# Designing a helical minibinder for a DUF4404 family protein

How can a binder cover exposed hydrophobic side chains while also satisfying the charges beside them? That was the problem posed by this target, a DUF4404 family protein from Chloroflexota, whose largely helical site set phenylalanine and methionine among acidic residues.

Target sequence: MADYKTLLQQLEGDLSKLAAASLDEDSRELVEGMREDIQDVLSSEAVPGFFSQRLSFFAMEFEADHPQLTALANQVINALSNMGI

Starting binder, 63 residues: MPEREYEREVRELGSLVSPEWSRRASRALAFIRAVPDPRLRERYFRRLLDRVRAEVAAARAAQ

A model of the two together, with the target as the first chain:
Amino acid sequence: MADYKTLLQQLEGDLSKLAAASLDEDSRELVEGMREDIQDVLSSEAVPGFFSQRLSFFAMEFEADHPQLTALANQVINALSNMGI
Amino acid sequence: MPEREYEREVRELGSLVSPEWSRRASRALAFIRAVPDPRLRERYFRRLLDRVRAEVAAARAAQ
Repeated sequence: MADYKTLLQQLEGDLSKLAAASLDEDSRELVEGMREDIQDVLSSEAVPGFFSQRLSFFAMEFEADHPQLTALANQVINALSNMGI
Repeated sequence: MPEREYEREVRELGSLVSPEWSRRASRALAFIRAVPDPRLRERYFRRLLDRVRAEVAAARAAQ
């Protein structure tokens, strides 16, 4: 199984590309919040509260239009679950 | 619509999709409950409800 920090780096990079696309205000807020959370985790901070829950909402919202991206988000959710988070 | 009505409908409709979908929706609801801005929280609830309604409709059309 891929290292979860590698998955987070991949997810952050893909979210950066999504954020550069045209998003409505609410979707932009969600994506930017996720990018900040990922940056916090990657800097060796504790996992923010509700991190996996935000990923779940994101994955459900974007699954139809961005299935590869949401599959990556679900991989992160699974990795966090295996860590007891 | 009161927030508990959004949550109830999401869970009820989500159960028509699949157990896995219901678990994902429950996690999404937990995030949305924690959003501090009440206007944003309501918009997120509405988006999730719209999403599950579309998923149920798609599942029914495939039958």

All structures and binding effects described here were computed, and none was measured.

At the start, the binder's helix 2 lay against the target's Phe50, Phe57 and Met60, while helix 3 offered arginines to the target's Asp24, Asp26, Glu61 and Glu63. Each mutant was made from the working design, meaning the best design so far, and judged against it. Replacements always refer to the binder.

## 1. A28M/R43N

Binding-wise, the A28M/R43N mutant was predicted to be severely impaired, and it was dropped. Binder Ala28 had rested on target Phe57, and binder Arg43 had formed a salt bridge with target Asp26. The mutant could not be placed reliably, so crowding by methionine and loss of the charge pair were only possible explanations.

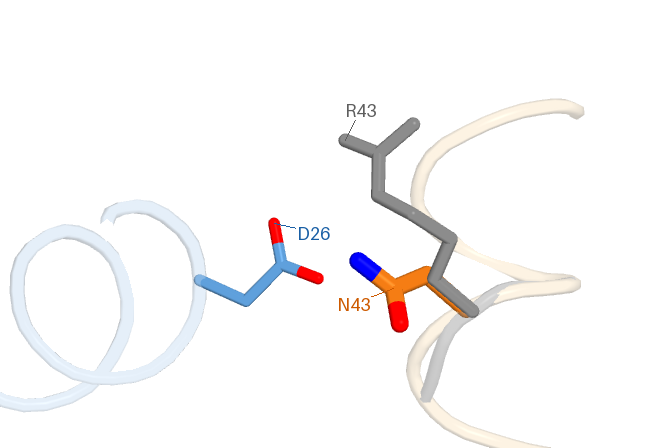
R43N overlaid on the earlier pose near target Asp26, with the old side chain gray, the new one orange and target residues blue. Here and below, any dashes link polar atoms that lie close in one sampled model; the text counts only contacts that most of the models share.

## 2. Y44H/R51F

One would have expected Y44H/R51F to bind far more weakly than the working design, which stayed. Binder Tyr44 had touched target Phe57 and hydrogen-bonded to the target's Asp26 backbone, while binder Arg51 engaged target Glu63 and the Met60 backbone. No trustworthy complex emerged. Histidine's shorter reach or phenylalanine's lack of polar groups may have been responsible.

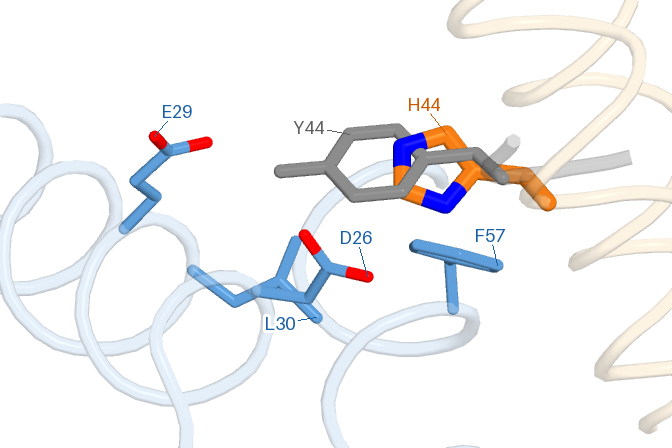
Y44H with target Asp26, Glu29, Leu30 and Phe57.

## 3. A30W/I32Y

As I read the prediction, A30W/I32Y was a large loss for binding, and neither replacement was kept. Binder Ala30 had only grazed target Phe50 and Gln53, whereas binder Ile32 sat against target Phe57. Either new ring might have been too bulky, but the mutant's position was too uncertain to tell.

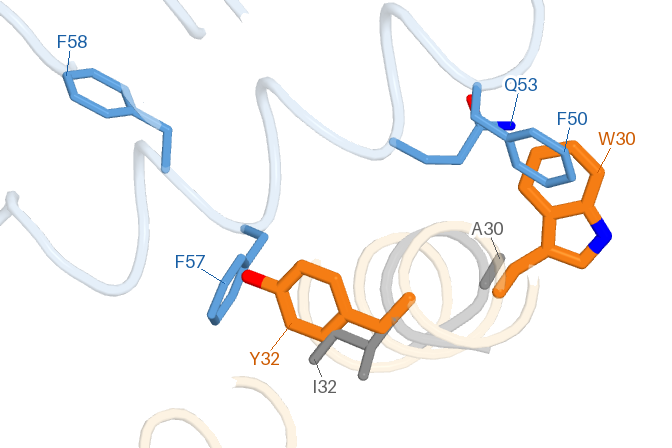
A30W/I32Y superimposed on the earlier pose, with target Phe50, Gln53, Phe57 and Phe58.

## 4. F31L/R43K

Computed against the working design, F31L/R43K came out strongly negative for binding and was discarded. Binder Phe31 had nestled among target Leu30, Gln53, Arg54 and Phe57. Leucine perhaps filled that space poorly, and lysine, though still positive, may have met target Asp26 less well. No dependable bound structure was available to check either idea.

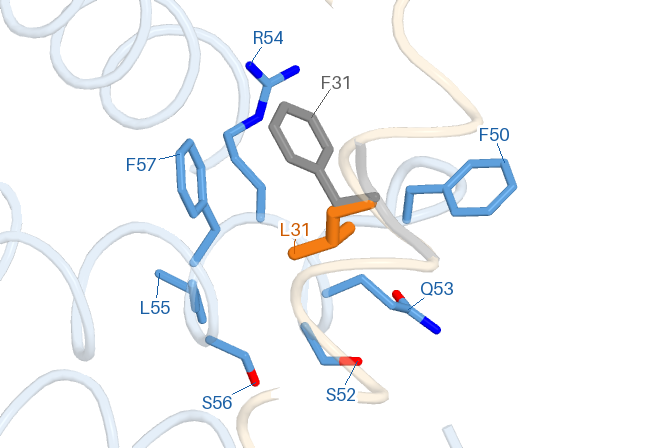
F31L laid onto the earlier pose, near target Phe50, Gln53, Arg54 and Phe57.

## 5. R27L/A30G

Relative to the working design, R27L/A30G made a roughly equivalent predicted binder and was not adopted. Binder Leu27 lay against target Gln53 and Ser56 without arginine's hydrogen bond to that serine. The backbone of binder Arg24 bonded to it instead, possibly compensating. Binder Gly30, like alanine, merely brushed target Phe50 and Gln53.

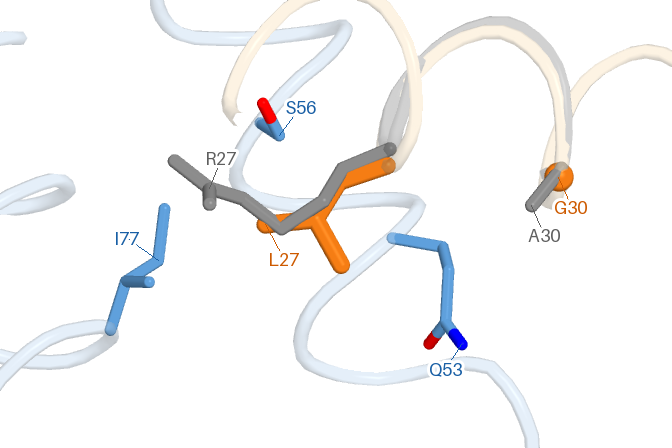
R27L/A30G with target Gln53, Ser56 and Ile77.

## 6. F31L/R43S

Carrying F31L/R43S, the binder was predicted to bind much less readily, and the pair was set aside. The ring beside target Phe57 and the charge facing target Asp26 were both gone, and the docking was unreliable. F31L had also appeared in mutant 4, which made it suspect, but binder Arg43 changed each time too.

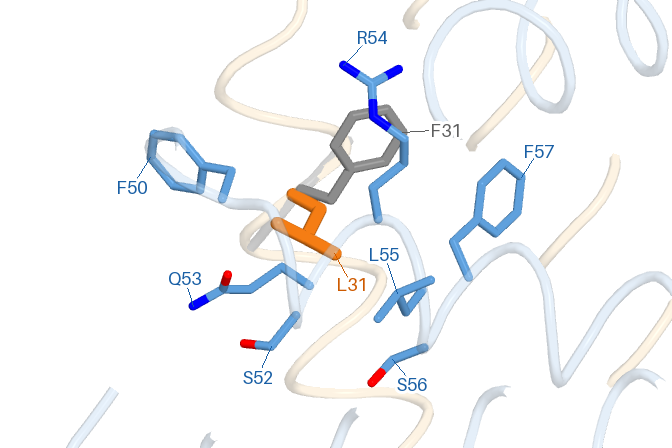
F31L overlaid on the earlier pose, beside target Gln53, Arg54 and Phe57.

## 7. A28S/F31Y

In terms of predicted binding, A28S/F31Y was impaired, so the working design stood. Binder Ser28 hydrogen-bonded to target Ser56 and the Phe57 backbone. Binder Tyr31 bonded to target Arg54 but lost contact with target Leu30, and binder Arg27 lost its bond to target Ser56. Burying a hydroxyl strips away its water, and the new bonds may not have repaid that cost.

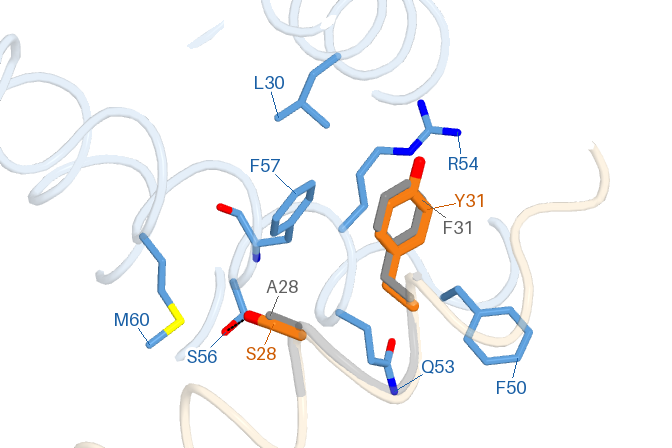
A28S/F31Y with target Leu30, Arg54, Ser56 and Phe57.

## 8. R47Q

R47Q was expected to bind far more weakly than the working design and was rejected. Binder Arg47 had formed salt bridges with target Asp24 and Glu61 and a hydrogen bond with target Ser27. With shorter, neutral glutamine, no convincing complex was found. This lone replacement suggested that the acidic patch needed a long, positive partner.

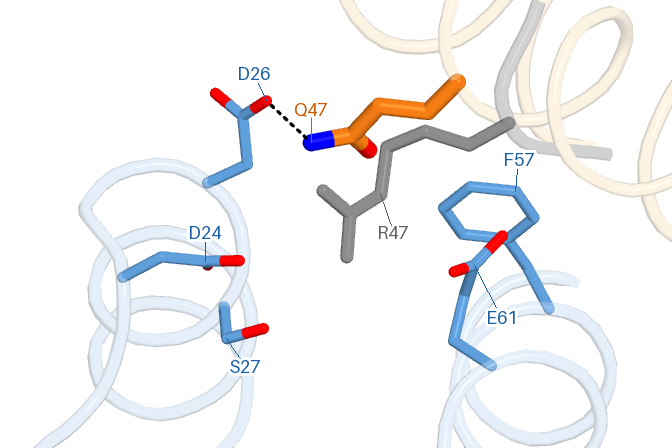
R47Q with target Asp24, Asp26, Ser27 and Glu61.

## 9. W21K/A25V

To my eye, the modelled result for W21K/A25V was a loss for binding, and it went no further. Binder Lys21 traded tryptophan's contact with target Met60 for a salt bridge with target Glu63, while binder Val25 still touched the methionine. Other contacts shifted both ways: binder Tyr44 lost its bond to the target's Asp26 backbone, for example, and binder Leu48 reached target Phe57. The branched valine may have nudged the interface, but it was not tested alone.

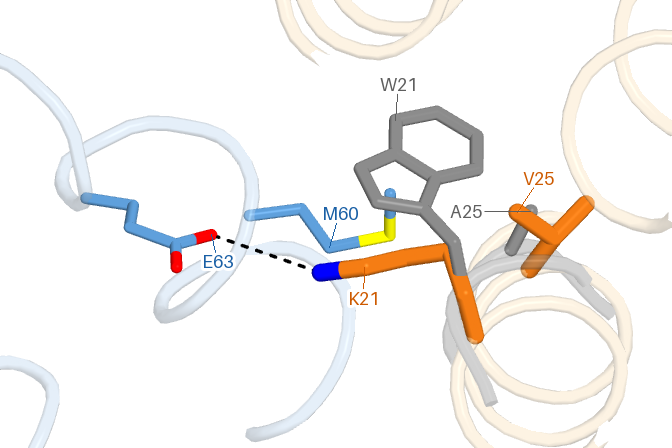
W21K/A25V with target Met60 and Glu63.

## 10. R24K/R27D

The computed comparison of R24K/R27D with the working design was positive for binding, and both replacements were carried forward. Binder Lys24 lay against target Ser56 and Met60, giving up arginine's salt bridge with target Glu63. Binder Asp27 still touched target Gln53 but made no hydrogen bond to target Ser56. These contacts did not explain the gain.

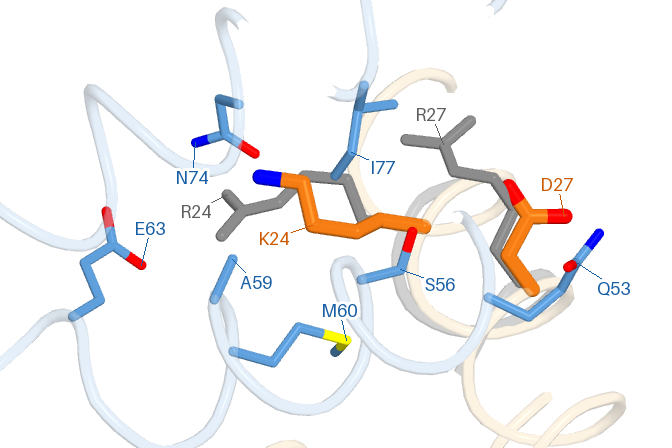
R24K/R27D with target Gln53, Ser56, Met60 and Glu63.

## 11. K24I/L40N

Relative to the new working design, K24I/L40N made a far poorer predicted binder and was abandoned. Binder Lys24 had leaned on target Ser56 and Met60, and binder Leu40 on target Asp26. The mutant's binding mode was unresolved. Isoleucine may have lacked the reach, or asparagine may have weakened the packing or the helix.

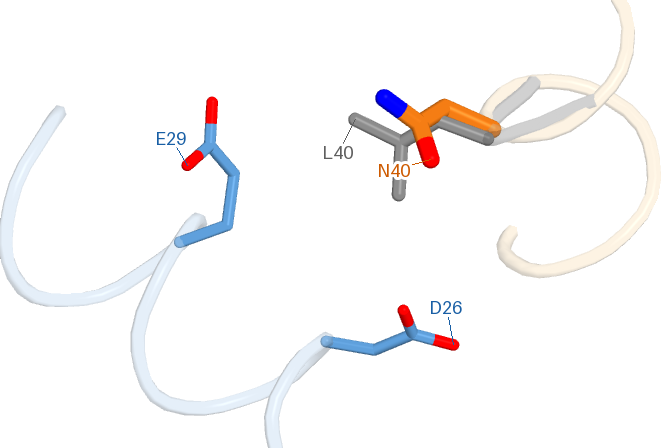
L40N superimposed on the earlier pose, with target Asp26 and Glu29.

## 12. W21R

Carrying W21R, the binder was predicted to bind more readily, and it became the working design. Binder Arg21 exchanged packing on target Met60 for a salt bridge with target Glu63. That glutamate lost its bridge to binder Arg51 and now lay near the like charge of binder Glu55, yet the trade was apparently favorable. Lysine had made the same bridge in mutant 9, so that loss probably reflected A25V or a difference between lysine and arginine.

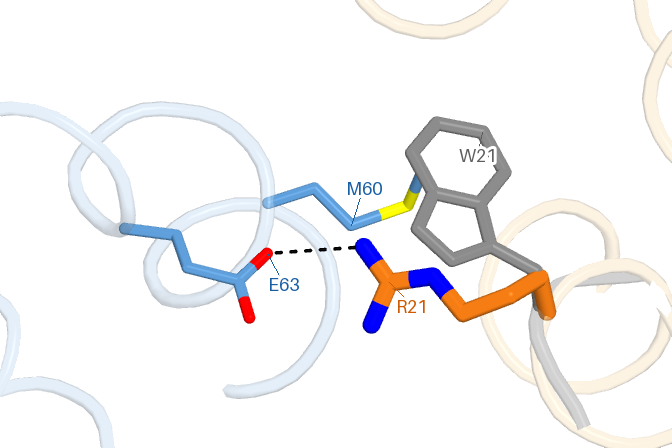
W21R with target Met60 and Glu63.

## 13. Y44F/R51H

Binding-wise, Y44F/R51H was modelled as greatly impaired and was not retained. Binder Phe44 still met target Asp26 and Phe57 but lacked tyrosine's hydrogen bonds to the target backbone at Asp26 and Leu30. Binder Arg47 also stopped packing against target Glu61. Binder position 51 made only glancing contact before and after, so the missing hydroxyl seemed the likelier cause, though it was not isolated.

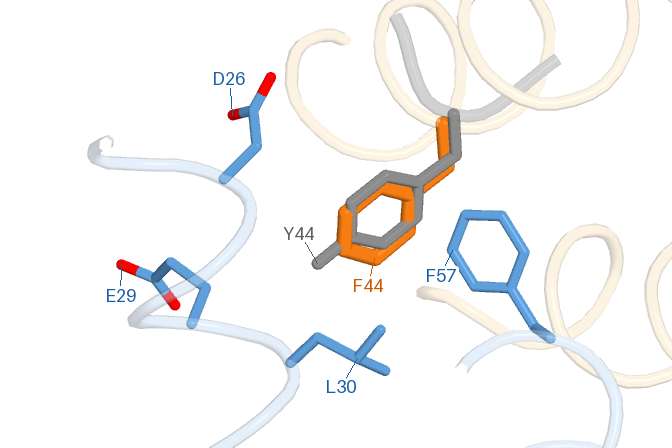
Y44F with target Asp26, Glu29, Leu30 and Phe57.

## 14. I32Y/R43H

One would have expected much weaker binding from I32Y/R43H than from the working design, which remained in place. No credible arrangement on the target emerged. Tyrosine may have crowded target Phe57 where isoleucine had fitted, and mostly neutral histidine was an unlikely salt-bridge partner for target Asp26. Either could have sufficed.

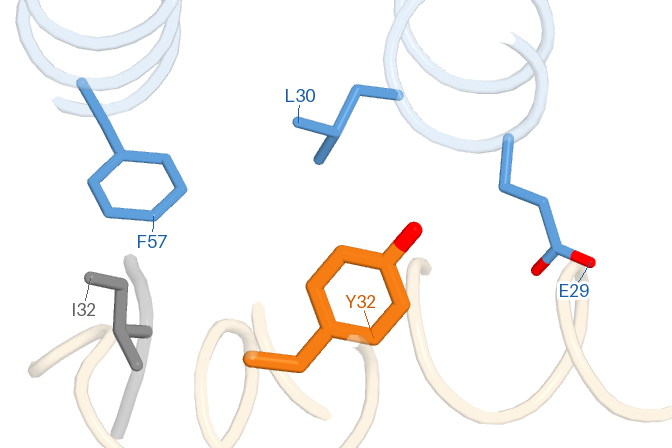
I32Y with target Glu29, Leu30 and Phe57.

## 15. L29V

The way I saw it, L29V was a predicted loss for binding, and leucine stayed. Neither side chain touched the target consistently, so contacts offered no explanation. Valine favors helices less than leucine does and might have unsettled the binder's helix 2.

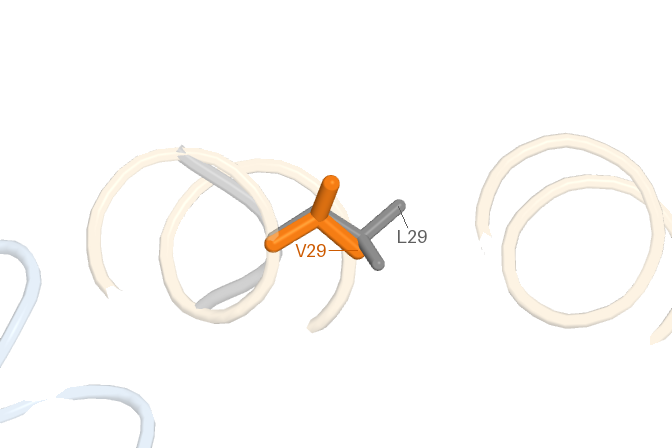
L29V, with no target residue near enough to be drawn.

## 16. A30V/L49A

Computed against the working design, A30V/L49A was positive for binding, and both replacements were kept. Binder Val30 settled against target Phe50 and Gln53, which alanine had scarcely reached. Binder position 49 had no lasting target contact in either form. The added packing was a plausible cause, although an indirect effect of L49A could not be excluded.

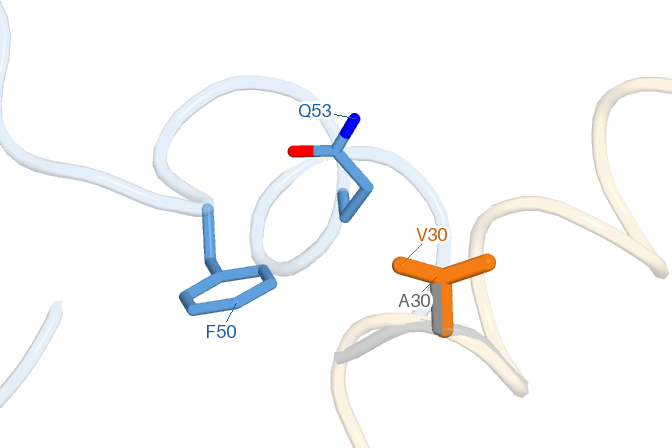
A30V with target Phe50 and Gln53.

## The final design and what the target wants

The best design overall carried W21R/R24K/R27D/A30V/L49A. It was predicted to bind far better than the start, with a confidently modelled interface.

Final sequence: MPEREYEREVRELGSLVSPERSRKASDALVFIRAVPDPRLRERYFRRLADRVRAEVAAARAAQ

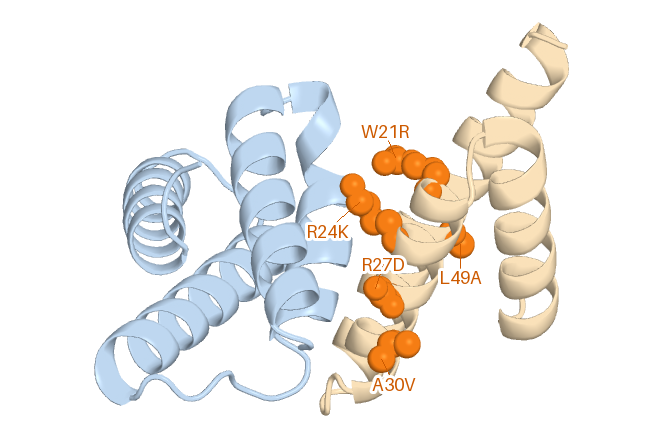
The whole final complex, with the target pale blue, the binder pale orange and side chains that differ from the start as orange spheres.

The predictions favored a close, nonpolar fit around target Phe57 and Met60, supplied by the binder's small Ala25 and Ala28, aromatic Phe31, and aliphatic Ile32 and Leu48. Beside target Phe50, they favored modest hydrophobic side chains, the binder's Val30 and Ala34.

For the acidic residues, they favored long, positive partners: binder Arg21 for target Glu63, binder Arg43 for target Asp26, and binder Arg47, finally bridging target Asp24 and Asp26. Binder Tyr44 combined a ring for packing with a hydroxyl for the target backbone. The binder's Lys24 and Asp27 were favored as a pair, with the lysine finally also hydrogen-bonding to target Asn74. Among the interface choices, only those at binder positions 21 and 47 were tested singly.

The predictions disfavored mutants that added bulk or hydroxyls at binder positions 28, 31 or 32, shrank Phe31, or replaced Arg43, Tyr44 or Arg47. They also favored keeping binder Leu29 over valine, even though it lay away from the target.